# Side-chain chemistry at an antibody interface with a RidA family protein

The site considered here, on a RidA family protein, poses a problem of mixed chemistry. Acidic and basic side chains lie close together on helices and loops, beside exposed backbone groups and a few aliphatic residues. An antibody must compensate for the water it displaces from these polar groups while fitting the nonpolar surface between them.

Target sequence: MSNNFKSISTKNAPSPAGPYSQGIITDNYVFTAGQRPQDPITGEIKKDIKDQTYQVIKNIESILKEADCSLKDVVRTTVYLSDIKYFDEMNSVYKEIFSKPFPTRTTIGVQLRGIDIEIDAIALKNNI

Starting antibody Fv: VH: QVQLQESGPGLVKPSETLSLTCTVSGFTQLVIRIHWVRQAPGKGLEWLGVISNSGRTNYNTPFTSRLTISVDTSKNQFSLKLSSVTAADTAVYYCARSESRALGHWGQGTLVTVSS VL: EIVLTQSPDFQSVTPKEKVTITCRASQSVRDRLHWYQQKPDQSPKLLIKHVDELESGIPSRFSGSGSGTDFTLTINSLEAEDAATYYCQQSTTVPLTFGQGTKLEIK

Structure prediction before any mutation:
Amino acid sequence: MSNNFKSISTKNAPSPAGPYSQGIITDNYVFTAGQRPQDPITGEIKKDIKDQTYQVIKNIESILKEADCSLKDVVRTTVYLSDIKYFDEMNSVYKEIFSKPFPTRTTIGVQLRGIDIEIDAIALKNNI
Amino acid sequence: QVQLQESGPGLVKPSETLSLTCTVSGFTQLVIRIHWVRQAPGKGLEWLGVISNSGRTNYNTPFTSRLTISVDTSKNQFSLKLSSVTAADTAVYYCARSESRALGHWGQGTLVTVSS
Amino acid sequence: EIVLTQSPDFQSVTPKEKVTITCRASQSVRDRLHWYQQKPDQSPKLLIKHVDELESGIPSRFSGSGSGTDFTLTINSLEAEDAATYYCQQSTTVPLTFGQGTKLEIK
């Protein structure tokens, strides 16, 4: 069993709110924790779902940058919405920020605490 | 601000080993990748290889038998050794740092001349 | 190995003109195609990454387009300081490869 992974810790994404890492670098993949839509500097969470979606994806990007990865390296996302009614507005921001080929994705409605969106991501670690 | 500086002898005799060092500063990221690229006088750019700060490398195919790229993480130094050099290895040698697969930061380059 | 072929090899141009430089890849590089400028006795400088993303500090007269195997660098209204050699470069597959270069001179 391999234990050769590194944790990511950056001030450019929200600090962990519990016993988890912001991200984990393995041999072939980089994983992010589910990101809340909080500005890591001001602590603000915007009310509008589009603004929250943008902030969540920016937080993911900041974590990936520590591993020299970008959103173009993302192969998988899971999108958690406080209400599935937000699907179209979330999707409009999502498609502006991600580019082809798009990651695989699951989008579900679930109960969230004081936020309307959370996303986690898996990226391919590249060698160049 | 990221800075890269190549250093090493500017003159190397044929059949000997070319040895260069790239000193890198100003980065804050956990993973960094340093590339070596060379340019013969009046010619285009030729990619030699890449190393991450974990020590993992990839070499351009013609160089796999002669090229060693290494890292000393305690000194933030990345080294290139090219053995059995000939006049064809005369070039300006650059180190460059990639960000998201693009070479955004380059050293100033150092000319290495292979001559008797 | 992915071969990148630029066109033209050399062009002499008048200031204020629009210049286009093409880069054709021997196989798809998707969107991992970058453009560099190199002035005499200087290091290469990244202009555009990932086909069309302008690097910070680069003038907006530079733009990139294309996909897959066919890519274009455009300089809209050339300035004297743009005299340089331009290279495309792919980072999809090891080994990383550069185009042969396009030299622009000012008339």

Residues are numbered sequentially along each chain shown. All structures and outcomes are computed predictions, with no laboratory measurement behind them. Each variant is made from, and compared with, the best design so far, termed the baseline.

## The heavy-chain loops around target Asp27 and Asp68

The predicted effect of heavy-chain p.Arg56Lys is improved target engagement relative to the starting design. The original arginine, in CDR-H2, only grazes target Asp27. The lysine lies near the like charge of target Lys125, while light-chain Arg30 gains packing against target Pro101. The local contacts do not explain the improvement. The mutation is carried into the baseline.

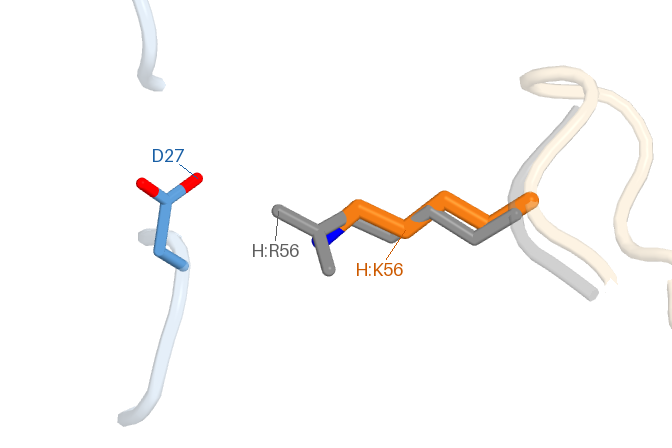
Heavy-chain p.Arg56Lys, with the old side chain in gray, the new one in orange and target Asp27 in blue. Throughout, dashed lines are the polar contacts of just the one model drawn; a bond that most other predictions lack is treated as absent in the text.

Heavy-chain p.Arg33Leu is expected to leave affinity about the same. This CDR-H1 arginine forms a salt bridge with target Asp68, hydrogen-bonds to the backbone of target Asn126 and rests against target Asn127 and Ile128. Leucine retains only glancing contact. Among other shifts, heavy-chain Gln29 and Ser98 gain hydrogen bonds to target Asp68, which may compensate for the lost salt bridge. The baseline keeps its arginine.

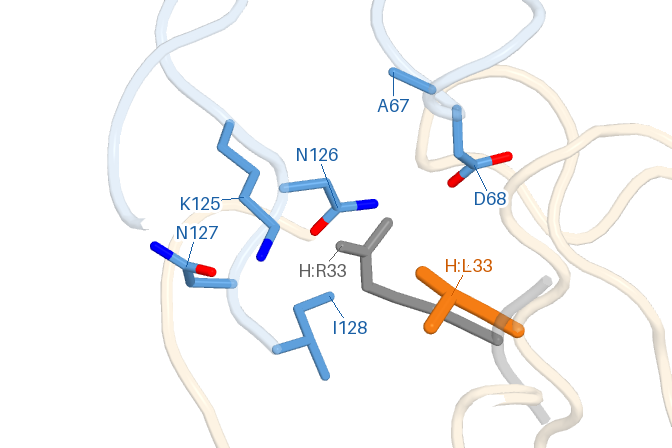
Heavy-chain p.Arg33Leu beside target Asp68, Asn126, Asn127 and Ile128.

For heavy-chain p.Gln29Pro, the prediction is weakened binding. Glutamine at this CDR-H1 position lies against target Lys65 and hydrogen-bonds to its backbone. Proline packs against target Glu66 instead, and the bond between heavy-chain Ser100 and target Ser70 also disappears. Proline cannot donate a hydrogen bond and restricts the loop backbone, either of which could account for the loss. It is not retained.

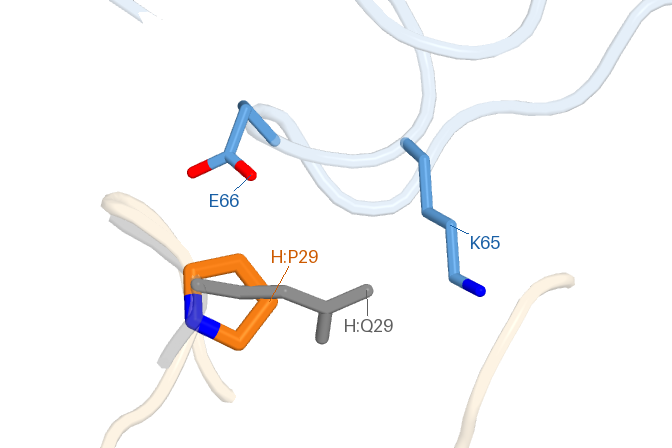
Heavy-chain p.Gln29Pro with target Lys65 and Glu66.

The heavy-chain p.Ser98Met variant is predicted to bind far less tightly than the baseline. The serine, in CDR-H3, lightly contacts target Asp68 and Ile128. With methionine the complex cannot be modelled reliably, so its contacts are unknown. A plausible inference is that the longer side chain has too little room, and the variant is set aside.

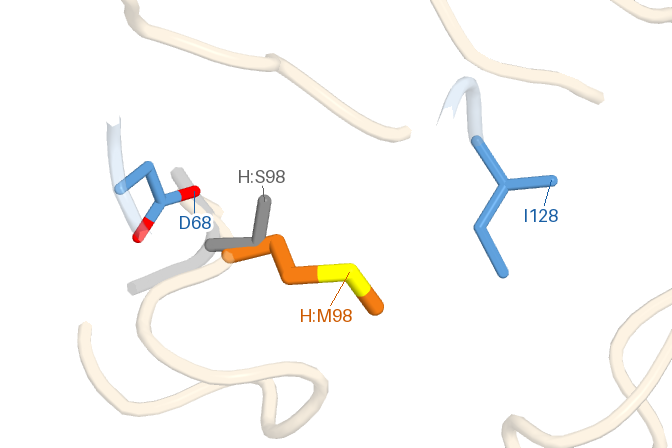
Heavy-chain p.Ser98Met with target Asp68 and Ile128.

With heavy-chain p.Ser98Gly, computed engagement is comparable to the baseline. Glycine keeps a marginal contact with target Asp68 and loses the one with target Ile128. Together with the methionine result, this suggests that small size matters more here than the hydroxyl group. Serine stays in place.

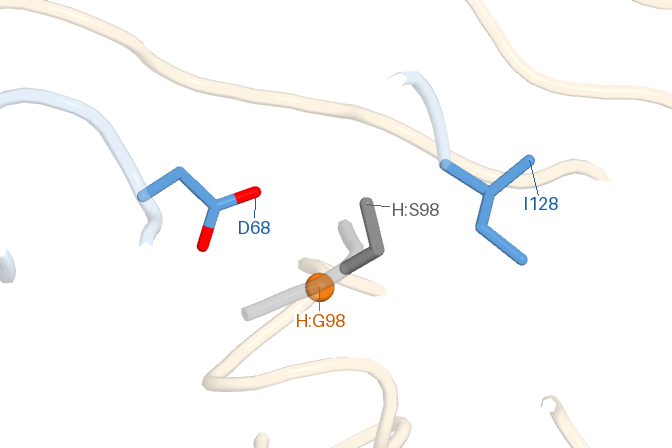
Heavy-chain p.Ser98Gly with target Asp68 and Ile128.

Heavy-chain p.Ser100Ala is expected to raise affinity. The CDR-H3 serine bonds to target Asp68 through its backbone and also hydrogen-bonds to target Ser70, whereas alanine keeps only the backbone bond. Heavy-chain Ser98 gains a hydrogen bond to target Asp68, heavy-chain Arg33 trades packing on target Ile128 for Asn126, and light-chain Arg30 leaves target Pro101. The hydroxyl may not have repaid the cost of its desolvation, or its removal may let the loop settle around the aspartate. Alanine joins the baseline.

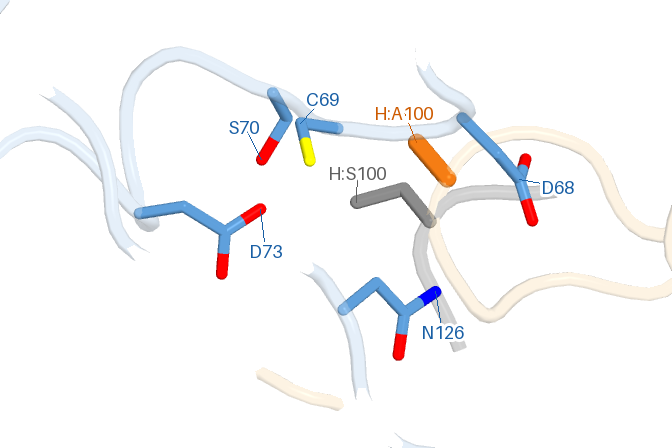
Heavy-chain p.Ser100Ala among target Asp68, Cys69, Ser70, Asp73 and Asn126.

## The target helices and C-terminal tail

For heavy-chain p.Arg33Met + heavy-chain p.Lys56Gln + light-chain p.Arg32Asn, predicted binding is greatly weakened. In the baseline, heavy-chain Arg33 pairs with target Asp68, light-chain Arg32 pairs with target Asp73, and heavy-chain Lys56 merely brushes target Asn127. The variant has no dependable binding geometry. Removing both salt bridges may be too costly, but no single mutation can be blamed, and none is kept.

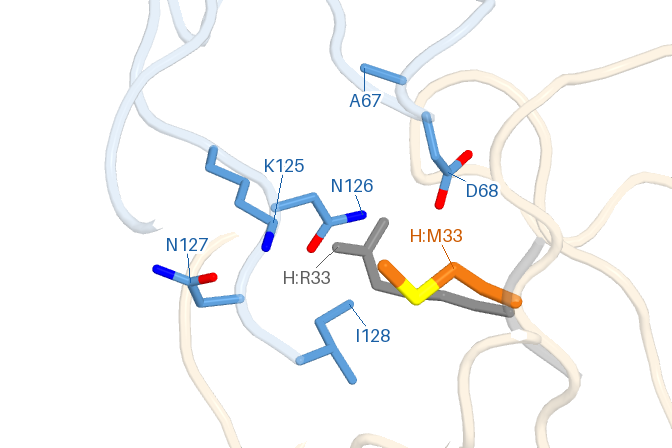
Heavy-chain p.Arg33Met beside target Asp68, Asn126, Asn127 and Ile128.

The heavy-chain p.Leu30Ala variant should, by prediction, bind much less tightly than the baseline. This CDR-H1 leucine packs against Ile25 on a target strand while its backbone hydrogen-bonds to target Glu66. Alanine loses these interactions and contacts target Lys6 instead. Heavy-chain Arg101 gains a backbone bond to target Asp68, and light-chain Lys49 approaches the like charge of target Lys65. The leucine probably acts as a hydrophobic anchor that holds the loop in register, and it is retained.

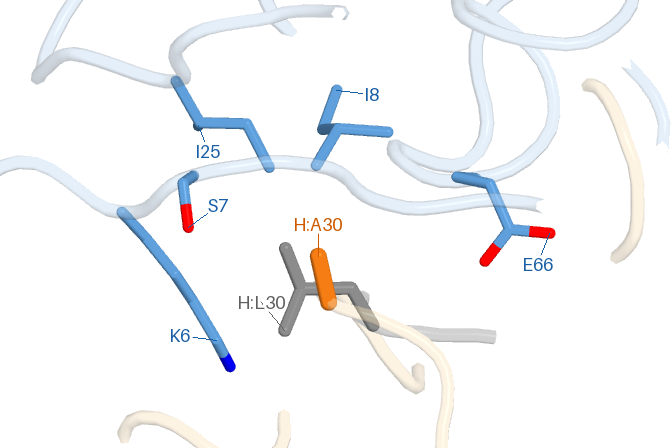
Heavy-chain p.Leu30Ala with target Lys6, Ile8, Ile25 and Glu66.

The modelled effect of heavy-chain p.Lys56Tyr + heavy-chain p.Arg101Val + light-chain p.Val94Phe is sharply reduced engagement. Heavy-chain Arg101 ordinarily forms a salt bridge with target Asp73 and lies along target Asn126 and Ile128. Light-chain Val94, in CDR-L3, meets the same isoleucine, while heavy-chain Lys56 is peripheral. No reliable arrangement emerges for the variant. Lost charge pairing and crowding by the aromatic rings are both possible causes, which cannot be separated here. The baseline stands.

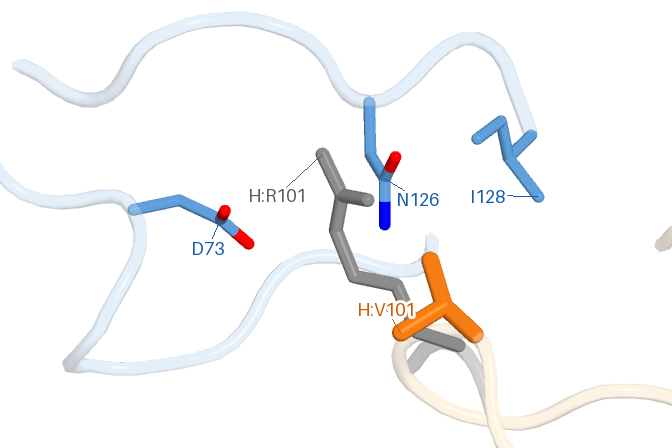
Heavy-chain p.Arg101Val with target Asp73, Asn126 and Ile128.

Heavy-chain p.Gln29Pro, now made in the baseline carrying heavy-chain Ala100, is expected to lower affinity. Both glutamine and proline pack against target Glu66 in this background, but only glutamine bonds to the backbone of target Lys65. The repeated loss supports a role for that bond, and glutamine remains.

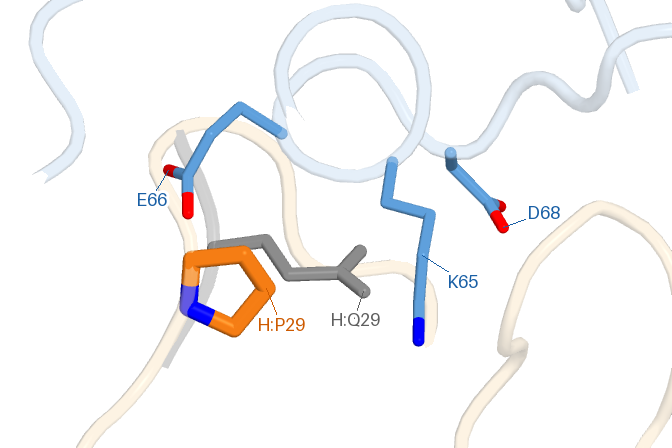
Heavy-chain p.Gln29Pro with target Lys65, Glu66 and Asp68.

For heavy-chain p.Val31Met, the computation indicates much weaker binding. Valine, in CDR-H1, sits against target Ala67 and Asp68 and shares a main-chain hydrogen bond with target Glu66. Methionine preserves that bond and the alanine contact but reaches target Ile25 in place of Asp68. Light-chain Lys49 again comes near target Lys65. The longer side chain may shift the antibody from a position that the compact, branched valine supports. The mutation is discarded.

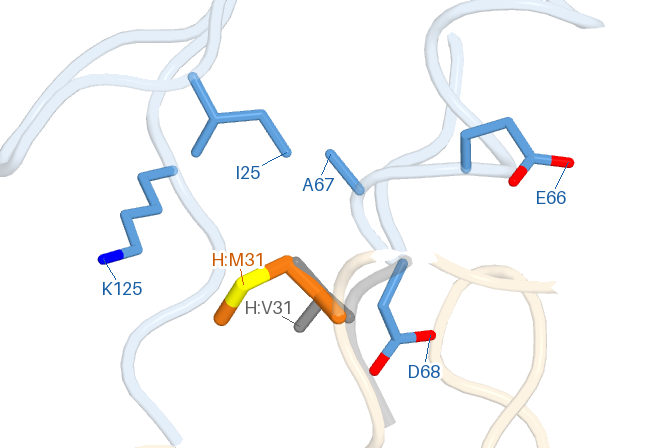
Heavy-chain p.Val31Met among target Ile25, Glu66, Ala67 and Asp68.

The heavy-chain p.Gln29Asp variant is predicted to bind far less tightly than the baseline. Aspartate gives up the contacts with target Lys65 and Glu66 and finds no stable partner. Heavy-chain Leu30 and Val31 also lose their backbone bonds to target Glu66, although some new packing appears elsewhere. Repulsion from the acidic target Glu66 and Asp68 may dislodge the loop, which would explain why aspartate fares worse than proline. The baseline is unchanged.

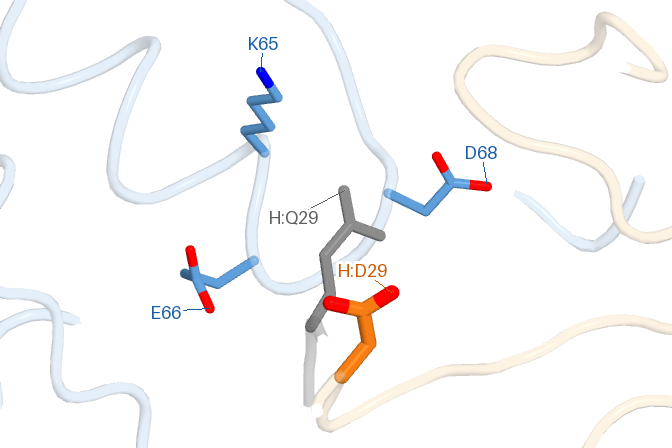
Heavy-chain p.Gln29Asp with target Lys65, Glu66 and Asp68.

With heavy-chain p.Arg33Pro + heavy-chain p.Lys56Arg + light-chain p.Thr92Ser, predicted engagement falls far below the baseline. Heavy-chain Lys56 and light-chain Thr92 only skim the target tail, whereas heavy-chain Arg33 bonds to the tail backbone and pairs with target Asp68. The variant cannot be placed with confidence. Since leucine was tolerated at heavy-chain position 33, distortion of CDR-H1 by proline is a reasonable suspicion, though it is not tested alone. None of these mutations is adopted.

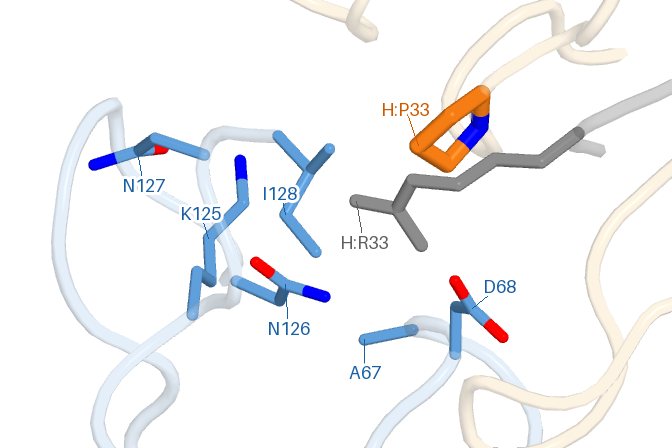
Heavy-chain p.Arg33Pro beside target Asp68, Asn126, Asn127 and Ile128.

## The light-chain loops and the CDR-H2 rim

Heavy-chain p.Ser54Asp + light-chain p.Arg32Phe + light-chain p.Thr93Arg is expected to raise affinity. In CDR-L1, phenylalanine forfeits the salt bridge to target Asp73 but still packs against target Lys72, whose long, cationic side chain can suit an aromatic ring. The other two positions previously had no persistent contact. Now heavy-chain Asp54 just reaches the oppositely charged target Lys125, and light-chain Arg93 grazes target Ile128.

Elsewhere, light-chain Arg30 regains target Pro101, and heavy-chain Arg33 exchanges a bond to the backbone of target Ile128 for one to that of target Asp68. The gain cannot be assigned to any one mutation, and all three enter the baseline.

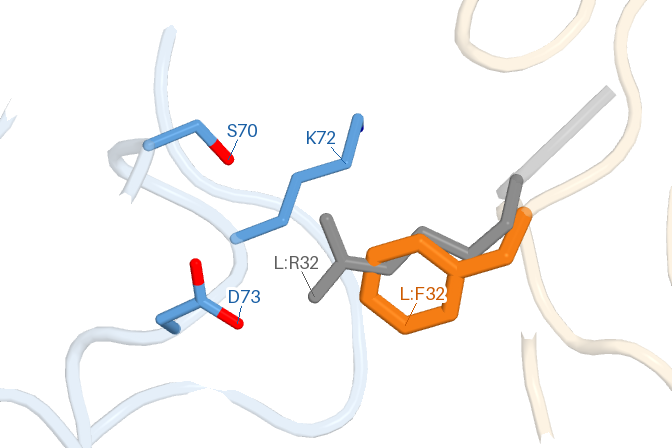
Light-chain p.Arg32Phe with target Ser70, Lys72 and Asp73.

For light-chain p.Arg93Leu, predicted binding is essentially unchanged. Arginine and leucine at this CDR-L3 position both make only slight contact with target Ile128, so the positive charge appears dispensable. The baseline keeps arginine.

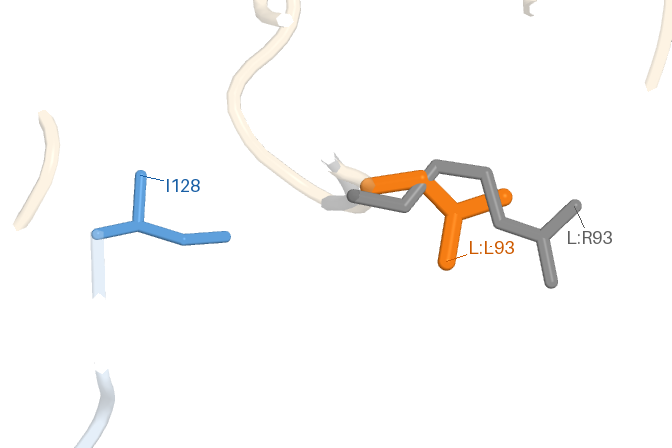
Light-chain p.Arg93Leu next to target Ile128.

The heavy-chain p.Lys56Arg variant is predicted to bind about as well as the baseline. Lysine brushes target Asp27 and Asn127, while the restored arginine hydrogen-bonds to the backbone of that aspartate, and heavy-chain Val31 gains contact with target Ile25. These additions bring no evident benefit, and the earlier advantage of lysine seems to depend on the surrounding sequence. Lysine is kept.

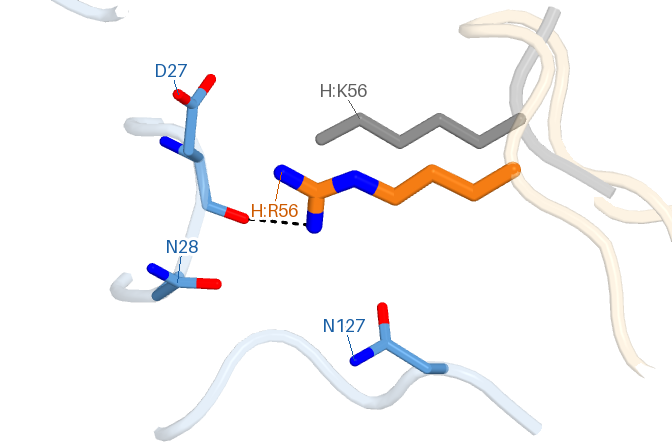
Heavy-chain p.Lys56Arg with target Asp27, Asn28 and Asn127.

## The interface as a whole

The best design carries heavy-chain p.Ser54Asp + p.Arg56Lys + p.Ser100Ala and light-chain p.Arg32Phe + p.Thr93Arg. Its interface is modelled with confidence, and its predicted engagement is far better than that of the starting antibody.

Final antibody Fv: VH: QVQLQESGPGLVKPSETLSLTCTVSGFTQLVIRIHWVRQAPGKGLEWLGVISNDGKTNYNTPFTSRLTISVDTSKNQFSLKLSSVTAADTAVYYCARSEARALGHWGQGTLVTVSS VL: EIVLTQSPDFQSVTPKEKVTITCRASQSVRDFLHWYQQKPDQSPKLLIKHVDELESGIPSRFSGSGSGTDFTLTINSLEAEDAATYYCQQSTRVPLTFGQGTKLEIK

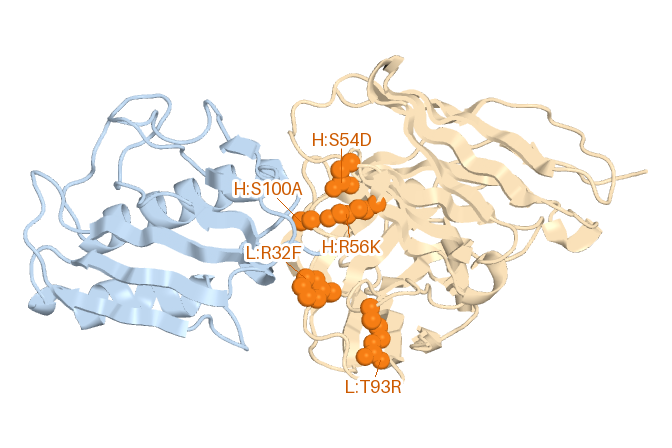
The final complex, with the target in pale blue, the antibody in pale orange and the side chains that differ from the start as orange spheres.

The predictions favor a CDR-H1 whose backbone bonds to target Glu66. This segment prefers a neutral hydrogen-bond donor, glutamine, at heavy-chain position 29, a sizeable aliphatic leucine at 30 and a compact valine at 31. Around target Asp68, the favored heavy-chain residues are small: serine or glycine at 98 and alanine at 100. Heavy-chain Arg33 supplies a countercharge there, although leucine is tolerated in an earlier baseline.

The best model also pairs heavy-chain Arg101 with target Asp73, surrounds target Lys72 with light-chain Asp31, Phe32 and His50, and sets light-chain Val94 and Leu96 against target Ile128. None of these positions is tested singly. The rim is more permissive, accepting lysine or arginine at heavy-chain 56 and arginine or leucine at light-chain 93.

In the heavy chain, the predictions argue against proline or aspartate at 29, alanine at 30 and methionine at 31 or 98. They also counsel caution in replacing heavy-chain Arg33 or Arg101 alongside other interface mutations.